# Fitting a Minibinder to a DUF1330 Protein

How does a small helical protein cover a surface that is partly greasy and partly polar? This site on a bacterial DUF1330 domain-containing protein sets a helix bearing aliphatic side chains beside strands and a loop bearing hydroxyls, amides and an arginine. A binder must bury the nonpolar atoms while compensating polar groups for the water they lose.

Target sequence: MKYFMIVETNITNPSWVQEYLLKVTPLLSKFGGKYLTRTSNIELLEGDNKPQYTLVAEFSSKEKALEFYQSSDYAPYKDSRKNGSSSNYLLLPVENATA

Starting binder, 94 residues: MSKAEKYLRKAARKLRRAKKDPNPSKDDLKEIVGLAYDAVMEYFKDQETQAEFMNLFFEAVDEIGNPKKLIRVEDKIIRKLAKKMGVDVLAELN

Backbone model:
Amino acid sequence: MKYFMIVETNITNPSWVQEYLLKVTPLLSKFGGKYLTRTSNIELLEGDNKPQYTLVAEFSSKEKALEFYQSSDYAPYKDSRKNGSSSNYLLLPVENATA
Amino acid sequence: MSKAEKYLRKAARKLRRAKKDPNPSKDDLKEIVGLAYDAVMEYFKDQETQAEFMNLFFEAVDEIGNPKKLIRVEDKIIRKLAKKMGVDVLAELN
Repeated sequence: MKYFMIVETNITNPSWVQEYLLKVTPLLSKFGGKYLTRTSNIELLEGDNKPQYTLVAEFSSKEKALEFYQSSDYAPYKDSRKNGSSSNYLLLPVENATA
Repeated sequence: MSKAEKYLRKAARKLRRAKKDPNPSKDDLKEIVGLAYDAVMEYFKDQETQAEFMNLFFEAVDEIGNPKKLIRVEDKIIRKLAKKMGVDVLAELN
């Protein structure tokens, strides 16, 4: 069962971002992840909070997504992101989808 | 010269050297991205302008394995940045 990782991010300190993008993009692929989108072109159609950036990544399984998220290779970049941004990290199955 | 302009001009000079190099190093190309990023974040404090450039940085990172395409994306970033800052970098680029 495929899983989506959906991330909404507001950057509070920009110093970590360039290293993160350069290192985490190939790292996610190593764990079988695929970016479906990464963008700041976000329109808030309703609600109170528009994130600066959002991404959707696809993994072949929950296990692969968690292996990435919990990996020792990701840990320092996870820490940099947590210290330099306010993020929502969601992991959810691809289910009840229409064709 | 402002800190942002120093970053931009250094990025432009490094890009010129990379364009002339038949085999530019991955580290040199990554440094150009980093200098351009530093210039953007130093000069523009509004989230909208920063976000606009971030989409171009996403494009650059997607091309990190293709030096020719990455150089084209870096050239686009540096020229857009120079225009928005009102800085002429034509001499540094060519």

Every structure and outcome here is computed rather than measured. Each mutant carries replacements in the binder and is compared with the working design, the best so far.

## 1. K30R

Problem: K30, in binder helix 2, rests on target L22. True or false: K30R would boost predicted affinity.

Solution: False; predicted affinity stays about level, and K30 remains. Arginine also rests on target L22, and the backbone of binder G34 gains a hydrogen bond to target Q18. The two long, positive side chains appear interchangeable here.

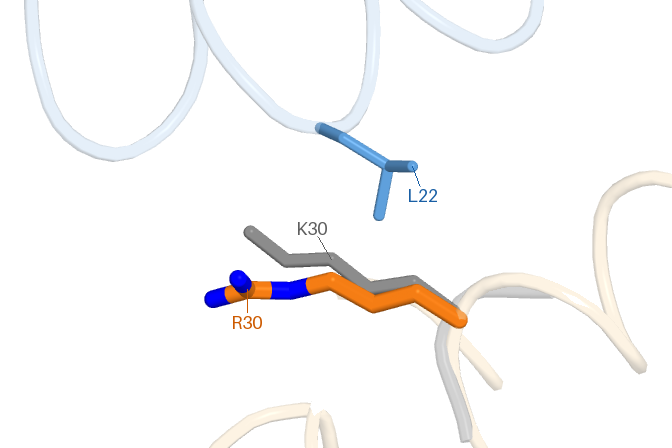
K30R, with the old side chain in gray, the new in orange and target L22 in blue. Each close-up shows one of several predicted models, with close polar atoms joined by dashes; the text follows the consensus of the predictions, so the two can differ.

## 2. D38I+M54F

Problem: Binder D38 in helix 2 hydrogen-bonds to target Q18, while binder M54 in helix 3 contacts target V17 and Y53. What is the predicted binding consequence of D38I+M54F?

Solution: None. The mutant ranks about level and is set aside. Isoleucine loses the hydrogen bond, while phenylalanine reaches target I11, S40, Q52 and Y53. A loss and a gain may cancel, or neither may matter much.

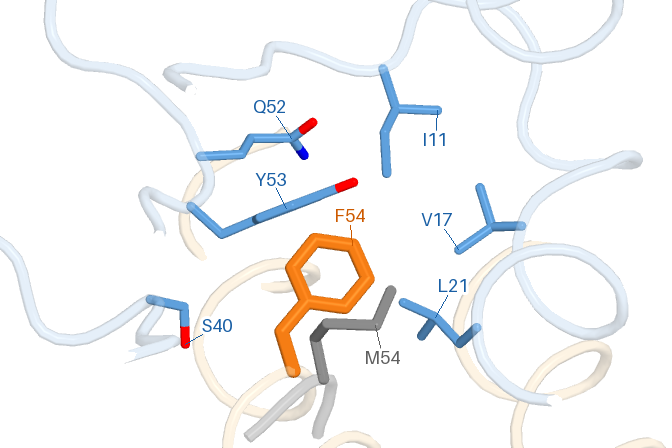
M54F among target I11, V17, L21, S40, Q52 and Y53.

## 3. F58V

Problem: F58, in binder helix 3, lies against target L21, R38, T39 and Y53. Could F58V weaken the modelled interaction?

Solution: Yes, it is predicted to weaken it, so F58 stays. No reliable complex emerges. Valine is probably too short to fill the ring's space.

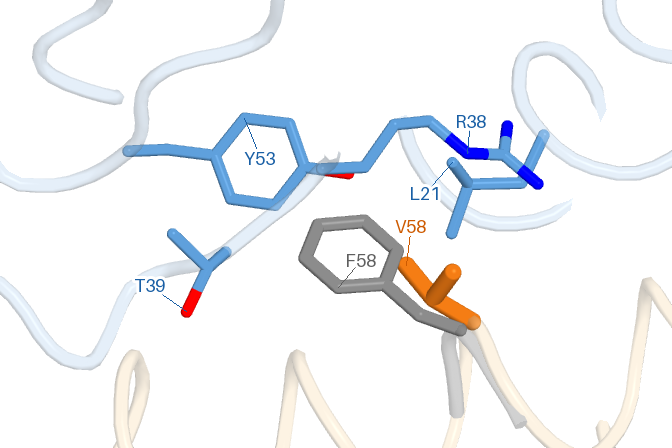
F58V beside target L21, R38, T39 and Y53.

## 4. G34Q+Q47T+F58M

Problem: Binder G34 in helix 2 grazes target Q18, binder Q47 in helix 3 hydrogen-bonds to target Q52, and binder F58 spans the target's helix and strands. Assume G34Q+Q47T+F58M is introduced. Is binding predicted to drop?

Solution: Yes, it is predicted to drop, and the working design stands. The binder's placement becomes uncertain. Losing the ring or crowding the glycine's position could contribute, but the replacements cannot be judged separately.

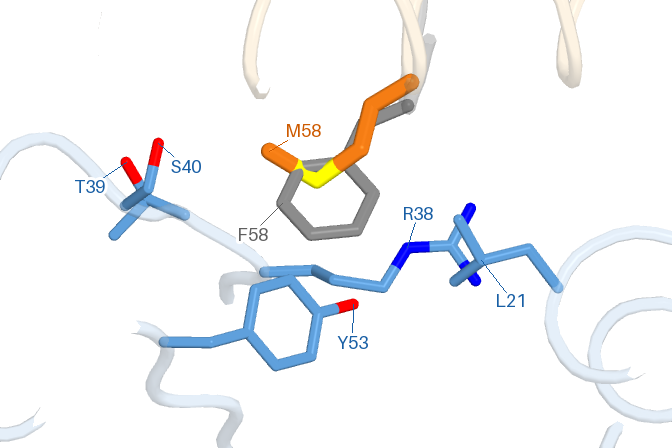
F58M with target L21, R38, T39, S40 and Y53.

## 5. G65D

Problem: G65 sits in a binder loop without lasting target contact. Statement: G65D would impair predicted recognition of the target. True?

Solution: Not true; predicted recognition holds about steady, and G65 is retained. Aspartate finds no regular partner either, which probably explains the indifference.

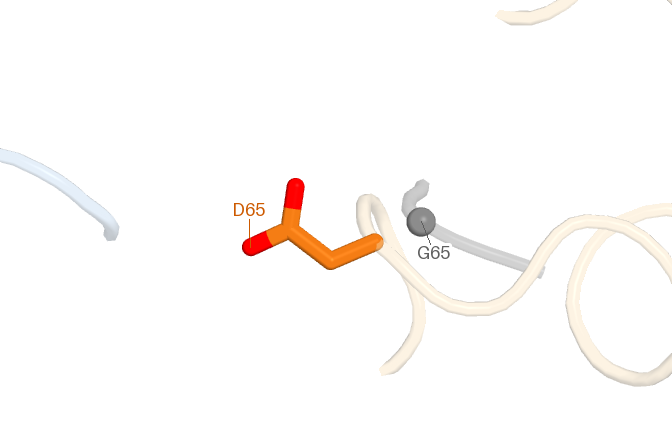
G65D, with no target residue near enough to draw.

## 6. F58L

Problem: The ring of binder F58 touches target L21, R38, T39 and Y53. True or false: F58L would raise computed affinity.

Solution: False; computed affinity falls, and phenylalanine stays. The mutant has no dependable bound arrangement. Since both leucine and valine fall short, the site seems to need the ring's size or flatness as well as its greasiness.

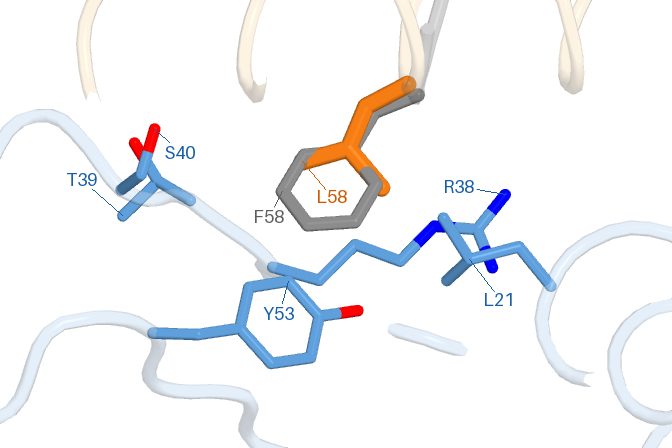
F58L near target L21, R38, T39, S40 and Y53.

## 7. K30F+N55Q

Problem: Binder K30 touches target L22, and N55 in binder helix 3 hydrogen-bonds to target S40 and N41. Describe the predicted effect of K30F+N55Q on binding.

Solution: Improvement. This becomes the working design. Phenylalanine covers target L22 and K23. Glutamine keeps the bonds to target S40 but only leans on N41. Extra nonpolar burial is a plausible cause, though neither replacement can claim the credit alone.

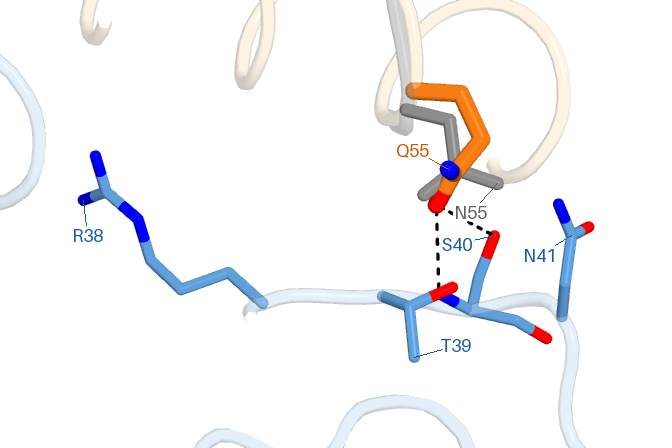
N55Q alongside target R38, T39, S40 and N41.

## 8. F30L

Problem: Binder F30 now lies across target L22 and K23. Could F30L weaken the predicted interaction?

Solution: Unlikely; it is expected to strengthen it, and leucine is carried forward. It touches only target L22. Elsewhere, binder M54 reaches target L21, binder Q55 bonds to the backbone of target R38, and the backbone of binder G34 bonds to target Q18, while contacts with target P14 disappear. The smaller side chain may let this binder settle differently.

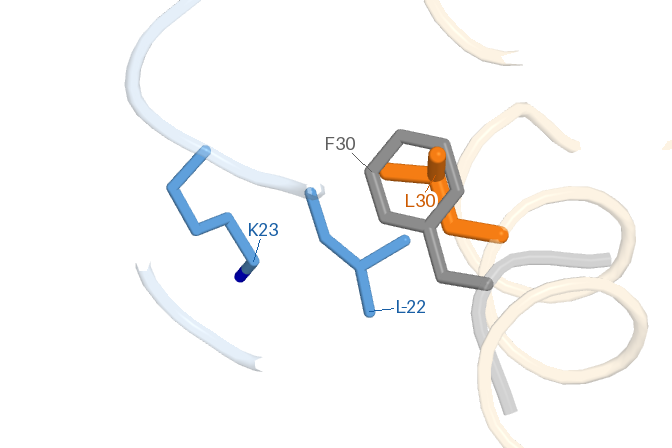
F30L next to target L22 and K23.

## 9. I64F

Problem: I64, in the loop after binder helix 3, touches target P26. Assume I64F is introduced. Is binding predicted to drop?

Solution: No, it is predicted to rise, and F64 joins the working design. Its partner is still target P26, so new contacts do not explain the gain. An aromatic face may simply fit the proline ring better.

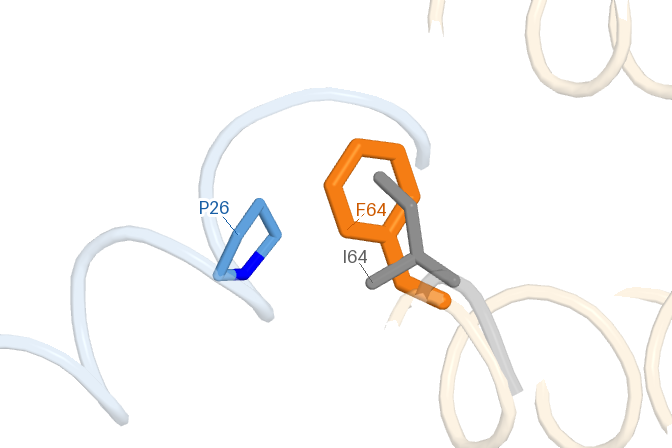
I64F beside target P26.

## 10. Q47E

Problem: Binder Q47 now only brushes target Q52. Statement: Q47E would impair modelled recognition. True?

Solution: True, modelled recognition suffers, so Q47 stays. Glutamate hydrogen-bonds to target Q52, but binder Q55 loses its bond to the backbone of target S40. The new bond may not repay that loss.

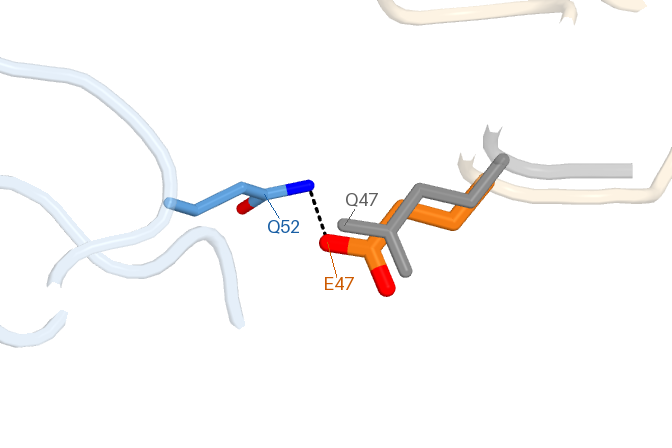
Q47E near target Q52.

## 11. L30M

Problem: Binder L30 now makes only glancing contact with target L22. True or false: L30M would boost predicted affinity.

Solution: False; predicted affinity goes down, and the mutant is dropped. Methionine touches target L22 and K23, and binder V61 and F64 also gain contacts, none of which explains the decline. Ordering a flexible side chain may carry a cost.

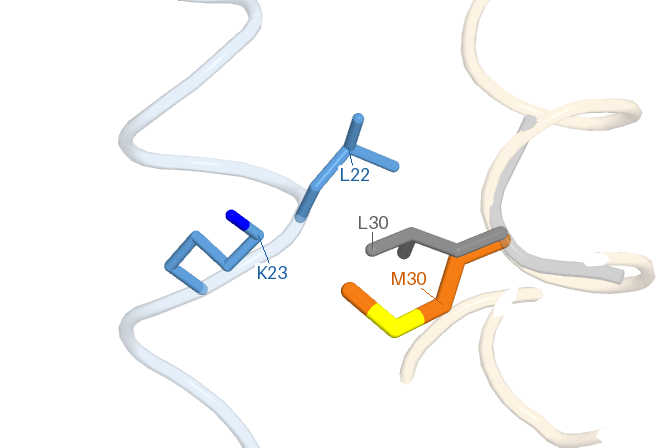
L30M with target L22 and K23.

## 12. Q47M+Q55K

Problem: Binder Q47 skims target Q52, while binder Q55 bonds to the target backbone at R38 and S40 and touches T39. Which word describes the predicted binding consequence of Q47M+Q55K?

Solution: Decline, and a large one. The working design stands. The binder cannot be placed with confidence. Lysine cannot accept hydrogen bonds as an amide does and may be repelled by target R38, although methionine could share the blame.

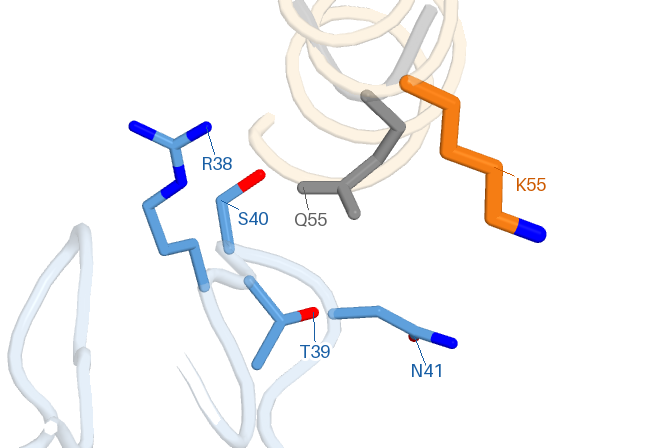
Q55K beside target R38, T39, S40 and N41.

## 13. L30F+Q55N+L70M

Problem: Binder L30 grazes target L22, binder Q55 bonds to the target backbone, and L70 in binder helix 4 has no lasting target contact. Could L30F+Q55N+L70M weaken the modelled interaction?

Solution: Unlikely; it is predicted to strengthen it, and all three replacements are adopted. Phenylalanine now covers target L22 and P26, asparagine bonds to target S40 and N41, and methionine stays out of regular contact. Leucine beats phenylalanine in mutant 8, so either that preference depends on the surrounding residues or the other replacements outweigh it.

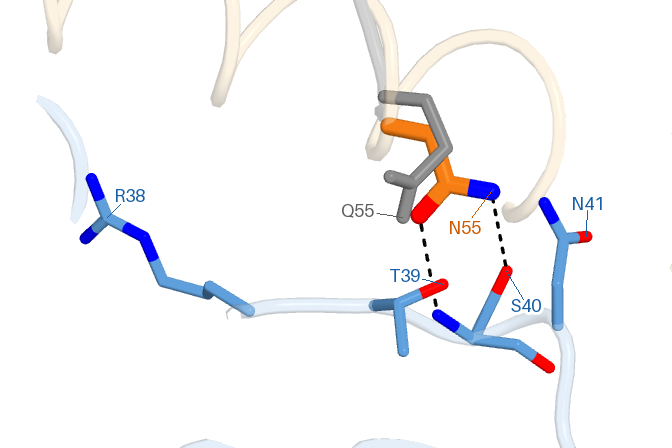
Q55N with target R38, T39, S40 and N41.

## 14. F30L+A51N+N55D

Problem: Binder F30 covers target L22 and P26, binder A51 in helix 3 lightly touches target S40 and Y53, and binder N55 bonds to target S40 and N41. Assume F30L+A51N+N55D is introduced. Is binding predicted to drop?

Solution: Yes, a drop is predicted, and nothing is kept. The new asparagine bonds to target Y53, but leucine misses target P26 and aspartate loses the bond to target N41. Either loss might matter; aspartate lacks the amide's hydrogen-bond donor.

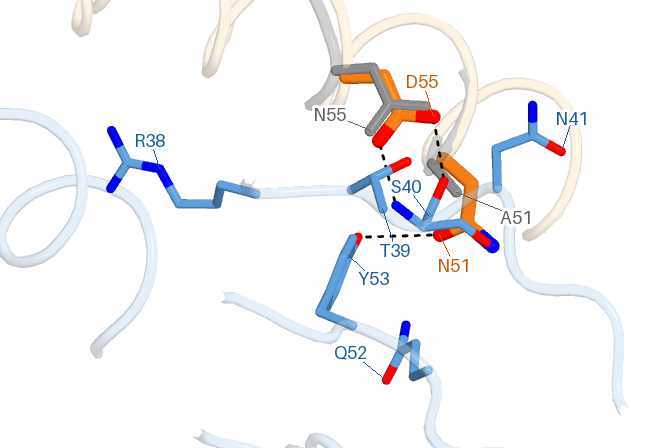
N55D and A51N among target R38, T39, S40, N41, Q52 and Y53.

## 15. V61A

Problem: V61, in binder helix 3, sits against target L21. Statement: V61A would impair predicted recognition. True?

Solution: True, predicted recognition is severely impaired, so valine stays. Alanine touches target L21 and T25, but binder F57 loses target L21, binder F30 loses target P26, and binder G34 loses its bond to target Q18. Other contacts appear, suggesting that the binder shifts into a poorer fit around the missing bulk.

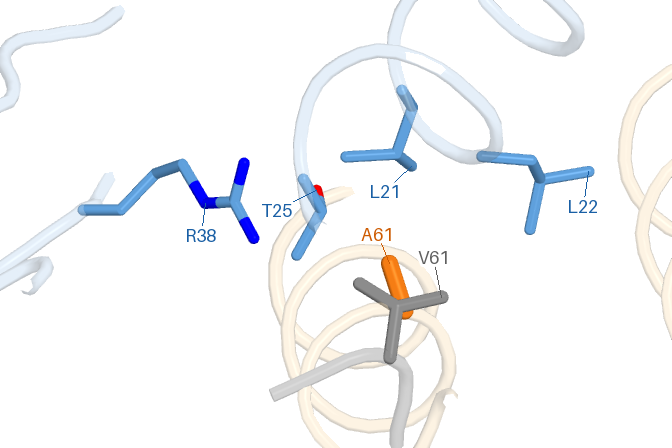
V61A near target L21, L22, T25 and R38.

## 16. F64R

Problem: Binder F64 now lies over target T25, P26 and S29. True or false: F64R would boost computed affinity.

Solution: False; computed affinity falls sharply, and F64 remains. Arginine touches target T25 and hydrogen-bonds to S29 but leaves P26. Phenylalanine also outranks isoleucine here, so a broad nonpolar face on that proline seems worth more than the polar bond.

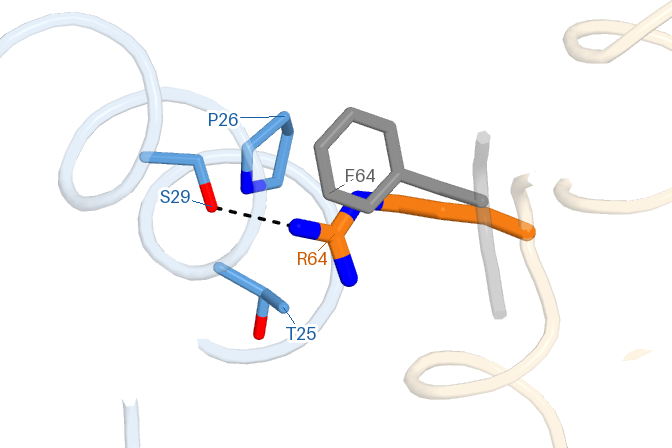
F64R beside target T25, P26 and S29.

## What this target wants from a binder

Mutant 13 is the best overall, ranking far above the start with a confidently predicted interface. Its net replacements are K30F+I64F+L70M.

Final sequence: MSKAEKYLRKAARKLRRAKKDPNPSKDDLFEIVGLAYDAVMEYFKDQETQAEFMNLFFEAVDEFGNPKKMIRVEDKIIRKLAKKMGVDVLAELN

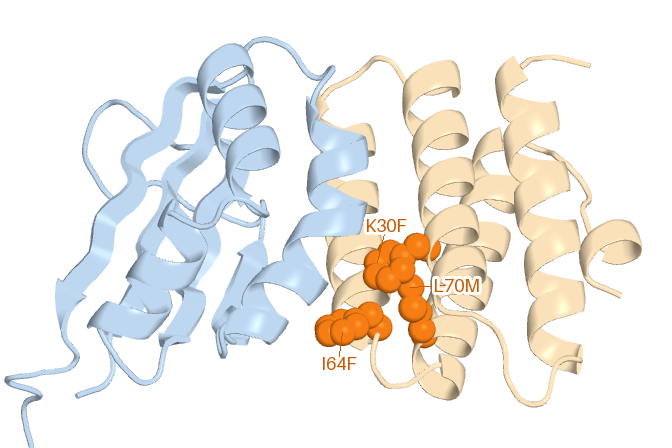
The final complex, with the target in pale blue, the binder in pale orange and side chains that differ from the start as orange spheres.

The predictions favor a nonpolar core in which binder M54, F57, F58 and V61 surround target L21. Single replacements give the clearest support to phenylalanine at binder position 58, valine's bulk at 61, and phenylalanine at 64 against target P26. Binder position 30, facing target L22, does best with leucine or phenylalanine, apparently depending on context.

Around that core, the favored design places binder V33 on target L22 and binder Y37 on target V17 and Q18. Binder D38 and the G34 backbone hydrogen-bond to target Q18, binder D62 forms a salt bridge with target R38, and an amide at binder position 55 engages target S40 and N41.

The predictions argue against shrinking binder positions 58 or 61, and against arginine at 64, methionine at 30 or glutamate at 47. A charge at binder position 55 also looks unfavorable, although that evidence comes only from combined replacements.